Nanobody substitutions against a bacterial DUF309 domain-containing protein

The target is a bacterial DUF309 domain-containing protein.

Target sequence: MHILIPSALQRFVDLFNRAAYWESHEVLERPWRTGRSDFYKGLILYASAWVHVQRGNPRGIAAQLRKAERQLEAFRPAYLGVDVDALLAHAAVALQTVLEHEGAAWHKWEAVLPAPRLELRAERIRGNEAELAEGE

Starting nanobody, numbered sequentially along the chain: QVQLVESGGGLVQAGGSLRLSCAASGSISRILYMGWYRQAPGKQRELVATINQRGIIDYADSVKGRFTISRDNAKNTVYLQMNSLKPEDTAVYYCRHIIQSGSTVNIYWGQGTQVTVSS

Predicted starting complex, target first:
């Protein structure tokens, strides 16, 4: 089974993987609002955590990671070509790392945290996405 | 499973140099973060130097200019070059990696290597 990957999601992943987190957030805002996509809302929250990383705001990092985890849980193990299990595993470790260091005078949070990367693979999820699409 | 093996610790005179290594082996899709921590007797473990997957580096103020973190991705190995060592650098040094294996992401610690700097 082959799934159709929305163009907005492809652009989001490309920007996100280039550390253009603020721009990636914007690309999904309109499709999220018009389609009321809980999945896109979760990705927007995840990207916003990394905007806070670039701004050096650890409380914002933690808050947005927690929100993203809650929002994306329903989309495990994968959805629309995104490996959600891998995303949430990364988010959990990033959150743990932020909490371990939030009291320290450490200024380059981007160096302290594991850099995120999303894989977007329609061929890898065909069949699986059809099964997951039952819920969306 | 992943194992981290540290080496290169030892006894050195103040002003001397040591090079620590941390080699990762096992089921590794990608190393997302590599870091060095240290813990002196009676003190909390502290972050010393970091390098993430994008190559962004930072150092604790106490070692900046004296220590250099580097990596060899082909060997899954991170290094800490420690120059102009001071007695206050005496500690057990640990490597910490965040490693992706398939769809899992885990934190790994080495067992530590002793660095002792004498006057």

All structures and binding outcomes here are computed predictions, and none has been measured experimentally.

1. The starting nanobody is the first reference, and the substitution is Ser103 to Trp in CDR3. The serine hydrogen-bonds to target Asp83 and rests against target Ala86. Computed binding goes down sharply. The variant cannot be placed on the target with confidence, so its contacts are unknown. Probably the bulky indole does not fit where a small hydroxyl meets the aspartate. Ser103 stays.

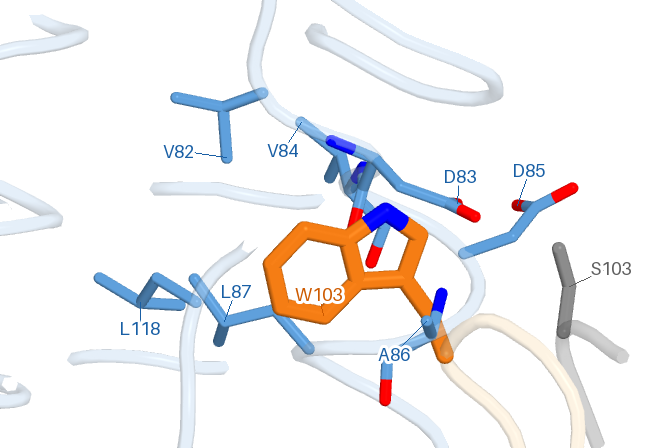
Ser103 to Trp, overlaid on the reference pose near target Asp83 and Ala86, with the old side chain in gray, the new one in orange and target residues in blue. Dashes in these pictures mark polar contacts in a single prediction; the text goes by what most predictions agree on, which may be fewer bonds.

2. This trial combines Arg30 to Tyr in CDR1 with Gln53 to Asn in CDR2. Arg30 lies against target Arg117, another positive residue, and Gln53 touches target Ala115. Predicted affinity increases, and both substitutions enter the reference. Tyr30 makes no steady contact, while Asn53 still touches Ala115 and adds a hydrogen bond to its backbone. Binder Asn52 also gains a bond to the backbone of target Leu113. Relief of charge repulsion and the added bonds are both plausible causes, and the trial does not separate them.

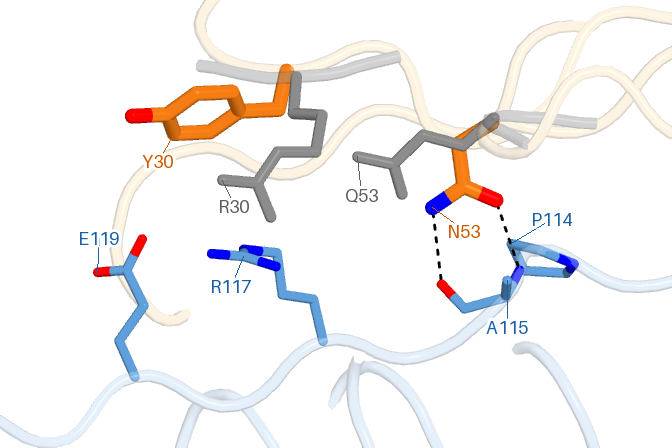
Arg30 to Tyr and Gln53 to Asn, with target Pro114, Ala115, Arg117 and Glu119.

3. Thr50 to Phe replaces a CDR2 residue that hydrogen-bonds to the backbone of target Ala111. The substitution is predicted to be very damaging, and Thr50 is kept. The phenyl ring contacts target Trp106, Ala111 and Val112, but the hydrogen bond is gone. Binder Leu32 also loses target Pro114, and binder Asp61 loses a bond to target His107. Added nonpolar contact seems a poor exchange for a small polar group, and the ring may displace its neighbors.

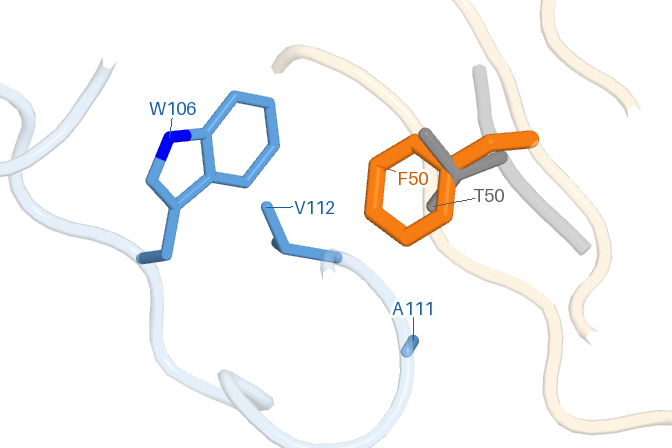
Thr50 to Phe, with target Trp106, Ala111 and Val112.

4. Arg96 to Tyr alters a CDR3 residue that forms a salt bridge with target Glu100. Predicted affinity decreases greatly, so the reference keeps its arginine. Tyr96 only grazes target Thr97. Binder Tyr33 gains contact with target Leu113, while binder Leu32 leaves target Pro114. The likely cause is the missing charge pair, which a neutral ring cannot supply.

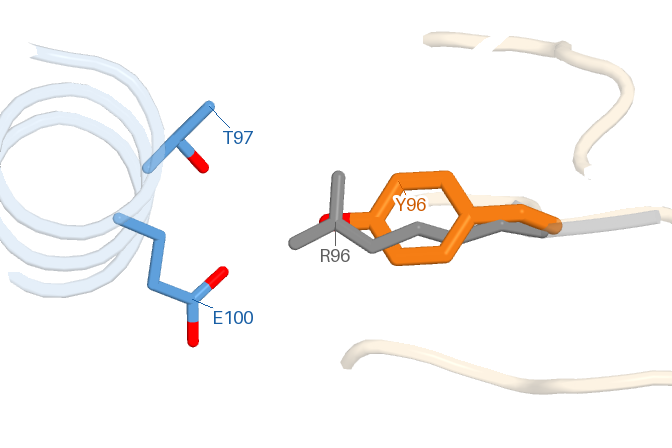
Arg96 to Tyr, with target Thr97 and Glu100.

5. Ile51 to Leu changes a CDR2 residue that has no consistent contact with the target. Computed binding goes up, and Leu51 is carried forward. The leucine has no consistent contact either, so the contacts do not explain the gain. An indirect effect on the shape of CDR2 is possible.

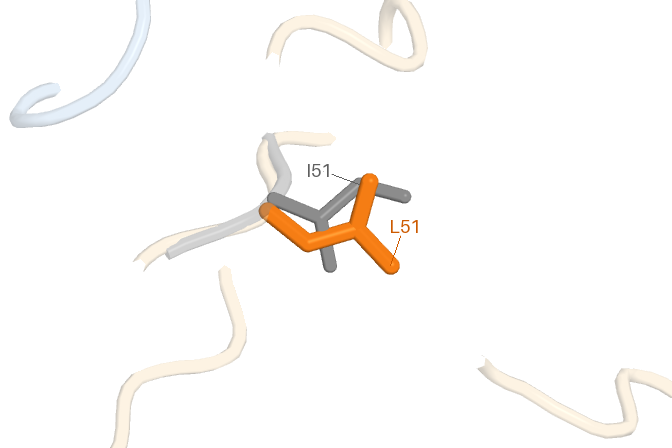
Ile51 to Leu, with no target residue near enough to be drawn.

6. Tyr33 to Ala removes a CDR1 ring that sits against target Val112. The substitution is predicted to be tolerated, with no clear gain, and the reference is unchanged. Ala33 touches target Pro114. Binder Thr50, Asn52 and Arg96 gain contacts with target Val112, Ala111 and Thr97 respectively, while binder Ser103 stops touching target Asp85 and Ala86. Either the tyrosine ring contributes little or these shifts make up for it.

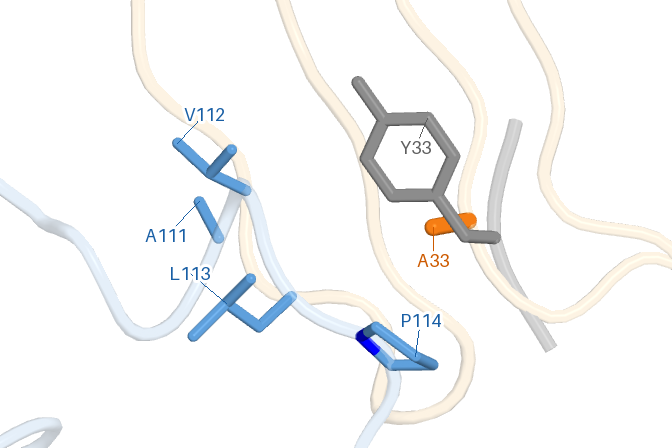
Tyr33 to Ala, with target Ala111, Val112, Leu113 and Pro114.

7. Tyr33 to His replaces the same ring, which contacts target Val112 in the reference. This is predicted to be advantageous, and the variant becomes the reference. His33 hydrogen-bonds to the backbone of target Ala111 and Val112 and lies against target Leu113 and Pro114. Binder Thr50, Asn52 and Ile56 gain contacts with target Val112, Ala111 and Lys108 respectively. Binder Leu47 loses Val112, and Asn52 loses its bond to Leu113. The compact imidazole probably helps by pairing with backbone groups, which neither tyrosine nor alanine does here.

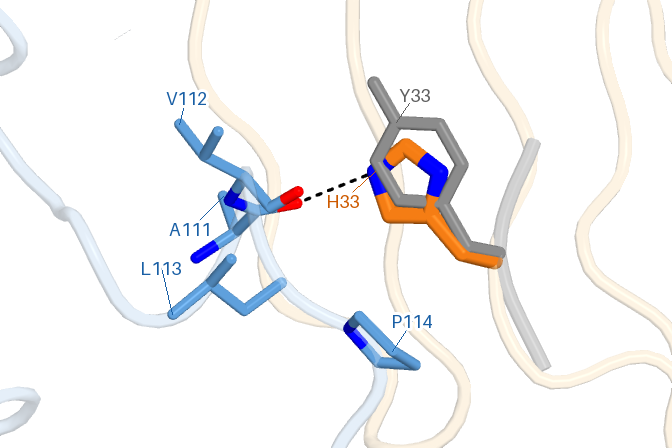
Tyr33 to His, with the target stretch from Ala111 to Pro114.

8. Thr104 to Ile changes a CDR3 residue that only brushes target Ala89. Computed binding stays about level, and Thr104 remains. Ile104 finds no lasting contact, and binder Arg96 loses a hydrogen bond to target Thr97. The position seems too peripheral for a more hydrophobic side chain to help.

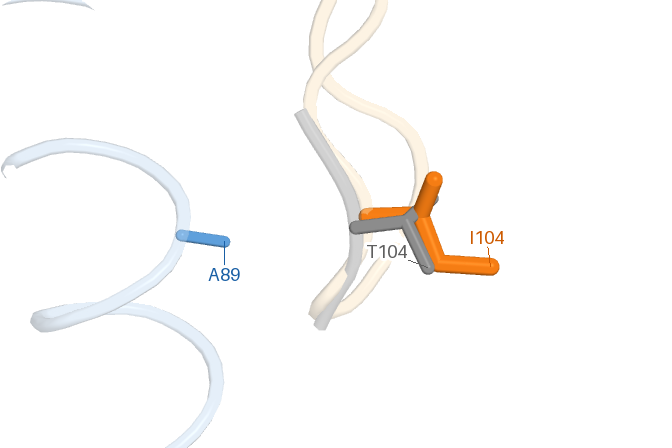
Thr104 to Ile, with target Ala89.

9. His33 to Trp in CDR1 is paired with Asp58 to Gln in CDR2. His33 bonds to the backbone of target Ala111 and Val112. Asp58 lies along target Trp106, His107 and Lys108, bonding to the backbone of the last two. Predicted affinity decreases, and neither substitution is kept. Trp33 preserves the histidine's bonds, but Gln58 loses His107. Binder Leu32 comes away from target Pro114, and binder Thr50 loses its packing against Ala111 and Val112, although binder Asn52 regains its bond to target Leu113. The larger side chains may loosen the fit, but neither can be blamed alone.

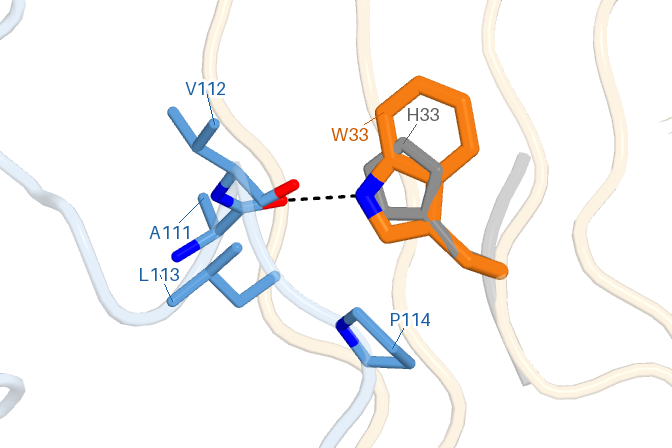
His33 to Trp, with target Ala111, Val112, Leu113 and Pro114.

10. Ile57 to Leu and Tyr59 to His are made together in CDR2. Ile57 has only marginal contact with target Lys108 and Ala111, as does Tyr59 with target Trp106. Predicted affinity is essentially unchanged, and the reference stands. The new residues skim the same partners, while binder Asp58 loses its packing against target His107. Both side chains appear to contribute little directly.

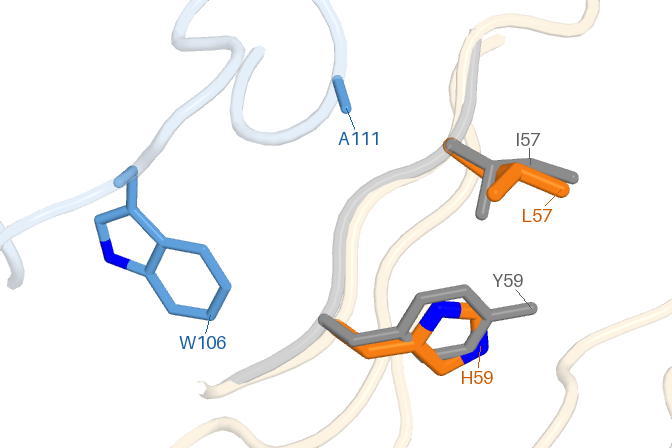
Ile57 to Leu and Tyr59 to His, with target Trp106 and Ala111.

11. Val105 to Trp enlarges a CDR3 residue that sits on a target helix, against Ala89, His90 and Val93. Computed binding goes down steeply, and Val105 is retained. Trp105 loses those partners and touches target Ala86 instead. Binder Ser103 loses both target Asp83 and Ala86, and binder Leu32 loses target Pro114. The helix surface seems to suit a small branched side chain, whereas an indole probably pushes this part of CDR3 out of place.

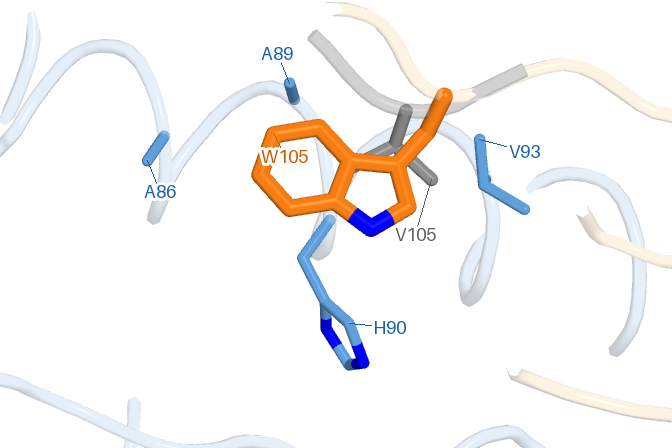
Val105 to Trp, with target Ala86, Ala89, His90 and Val93.

12. This trial joins Ile56 to Tyr with Asp58 to Gln, both in CDR2. Ile56 contacts target Lys108, Glu110 and Ala111, and Asp58 bonds to the backbone of target His107 and Lys108. The pair is predicted to be damaging and is dropped. Tyr56 loses Lys108, and Gln58 bonds to the backbone of target Trp106 in place of His107. Binder Leu47, Asn52 and Ile107 gain contacts, but binder Leu32 and Thr50 lose the same packing as in trial 9. That shared pattern suggests the longer, neutral glutamine shifts the fit, though it is never tested alone.

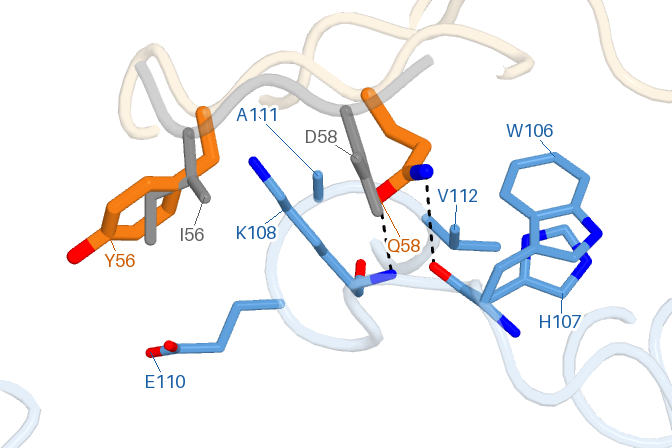
Ile56 to Tyr and Asp58 to Gln, with target Trp106, His107, Lys108, Glu110 and Ala111.

13. Leu51 to Gln puts a polar side chain at a CDR2 position that, in the current reference, just reaches target Ala111. The substitution is predicted to be tolerated without advantage, so Leu51 stays. Gln51 makes the same faint contact, and binder Arg96 loses its bond to target Thr97. Since glutamine does about as well as leucine, hydrophobicity is unlikely to be what matters here. Both lack isoleucine's branch next to the backbone, which may be relevant.

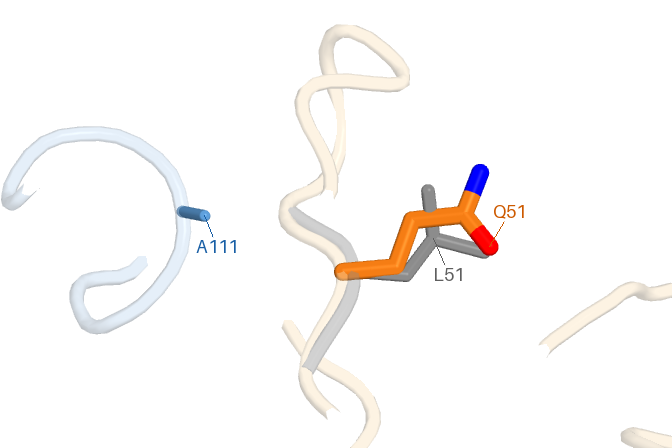
Leu51 to Gln, with target Ala111.

14. His33 to Ile in CDR1 comes with Ile56 to Ser in CDR2. His33 bonds to the backbone of target Ala111 and Val112, while Ile56 touches target Lys108, Glu110 and Ala111. Computed binding goes down, and the reference is retained. Ile33 still rests against target Leu113 and Pro114, but its side chain cannot form hydrogen bonds. Ser56 loses Lys108. The missing bonds at position 33 are a plausible cause, consistent with trial 7, though the smaller residue at 56 may also contribute.

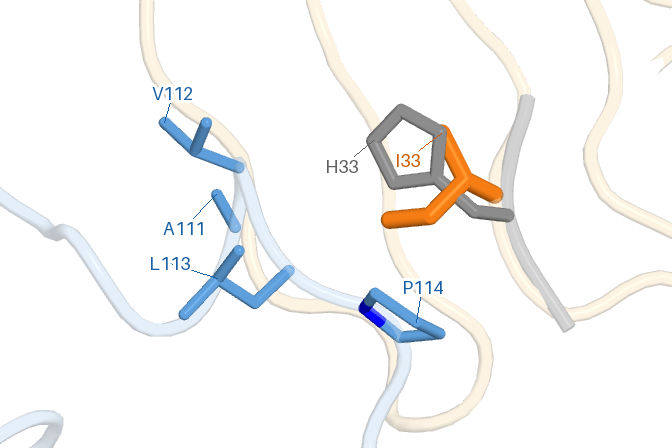
His33 to Ile, with target Ala111, Val112, Leu113 and Pro114.

15. Asn52 to Ala and Asp58 to Pro both alter CDR2. Asn52 bonds to the backbone of target Glu110 and touches target Ala111, and Asp58 bonds to the backbone of target His107 and Lys108. Predicted affinity decreases greatly, and both substitutions are discarded. No reliable bound arrangement emerges, so there are no new contacts to describe. Losing both polar side chains probably releases this stretch of the target, and proline may also distort the binder's backbone. Their separate effects are unknown.

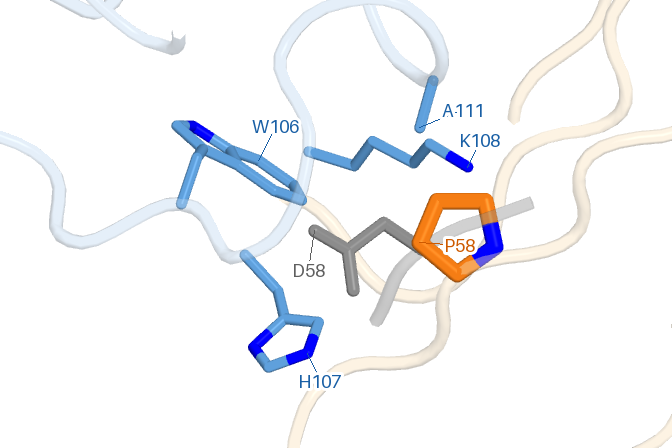
Asp58 to Pro, with target Trp106, His107, Lys108 and Ala111.

16. Ile56 to Leu reshapes the CDR2 side chain that meets target Lys108, Glu110 and Ala111. Computed binding holds about steady, and Ile56 stays. Leu56 keeps Glu110 and Ala111 but loses Lys108, while binder Asn52 gains a bond to the backbone of target Leu113. The Lys108 contact therefore seems dispensable, at least when a similar aliphatic side chain fills the position.

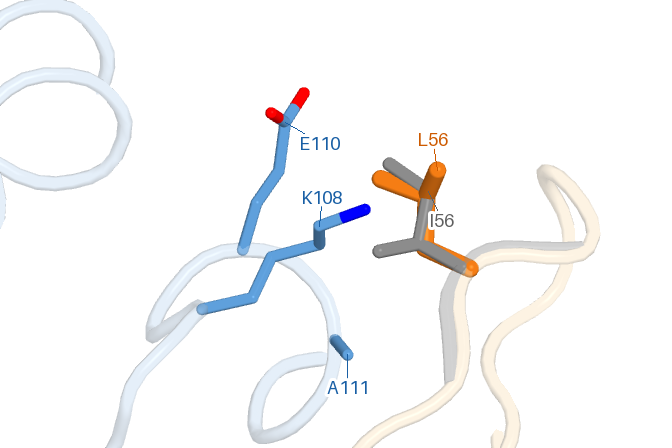
Ile56 to Leu, with target Lys108, Glu110 and Ala111.

The best design is the reference set in trial 7, carrying Arg30 to Tyr, Tyr33 to His, Ile51 to Leu and Gln53 to Asn. Its predicted binding is far better than that of the starting nanobody, and its interface is modelled with confidence.

Final sequence: QVQLVESGGGLVQAGGSLRLSCAASGSISYILHMGWYRQAPGKQRELVATLNNRGIIDYADSVKGRFTISRDNAKNTVYLQMNSLKPEDTAVYYCRHIIQSGSTVNIYWGQGTQVTVSS

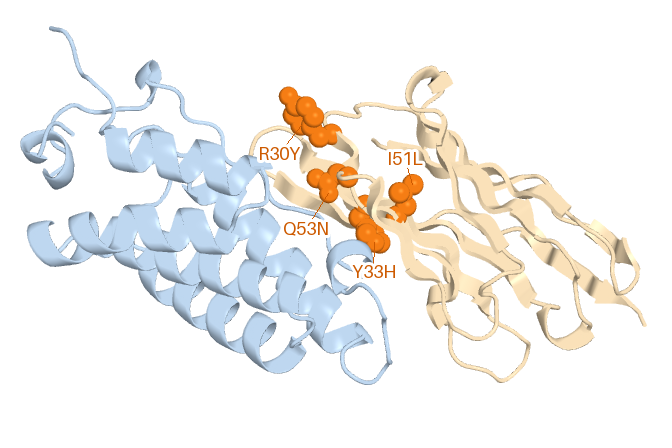
The final complex, with the target in pale blue, the binder in pale orange and the side chains that differ from the start as orange spheres.

The predictions favor a binder that meets the target's backbone from His107 to Ala115 with compact polar side chains, here His33, Thr50, Asn52, Asn53 and Asp58. Nonpolar contacts surround these bonds, with binder Leu32 and Ile98 on target Pro114, binder Leu47 on target His101 and Trp106, and isoleucine or leucine at binder position 56. In CDR3, the predictions favor a positive Arg96 opposite target Glu100, a small polar Ser103 beside target Asp83, and a small hydrophobic Val105 on the helix bearing target Ala89, His90 and Val93. Leucine is preferred to isoleucine at binder position 51 for reasons the contacts do not show, while positions 57, 59 and 104 accept the substitutions tried without gain.

The predictions argue against large aromatic residues at binder positions 50, 96, 103 and 105, and against removing the polar side chains that bond to the target's backbone. Replacing binder Asp58 and leaving a positive charge beside target Arg117 also look unfavorable, although the evidence for both comes only from paired substitutions.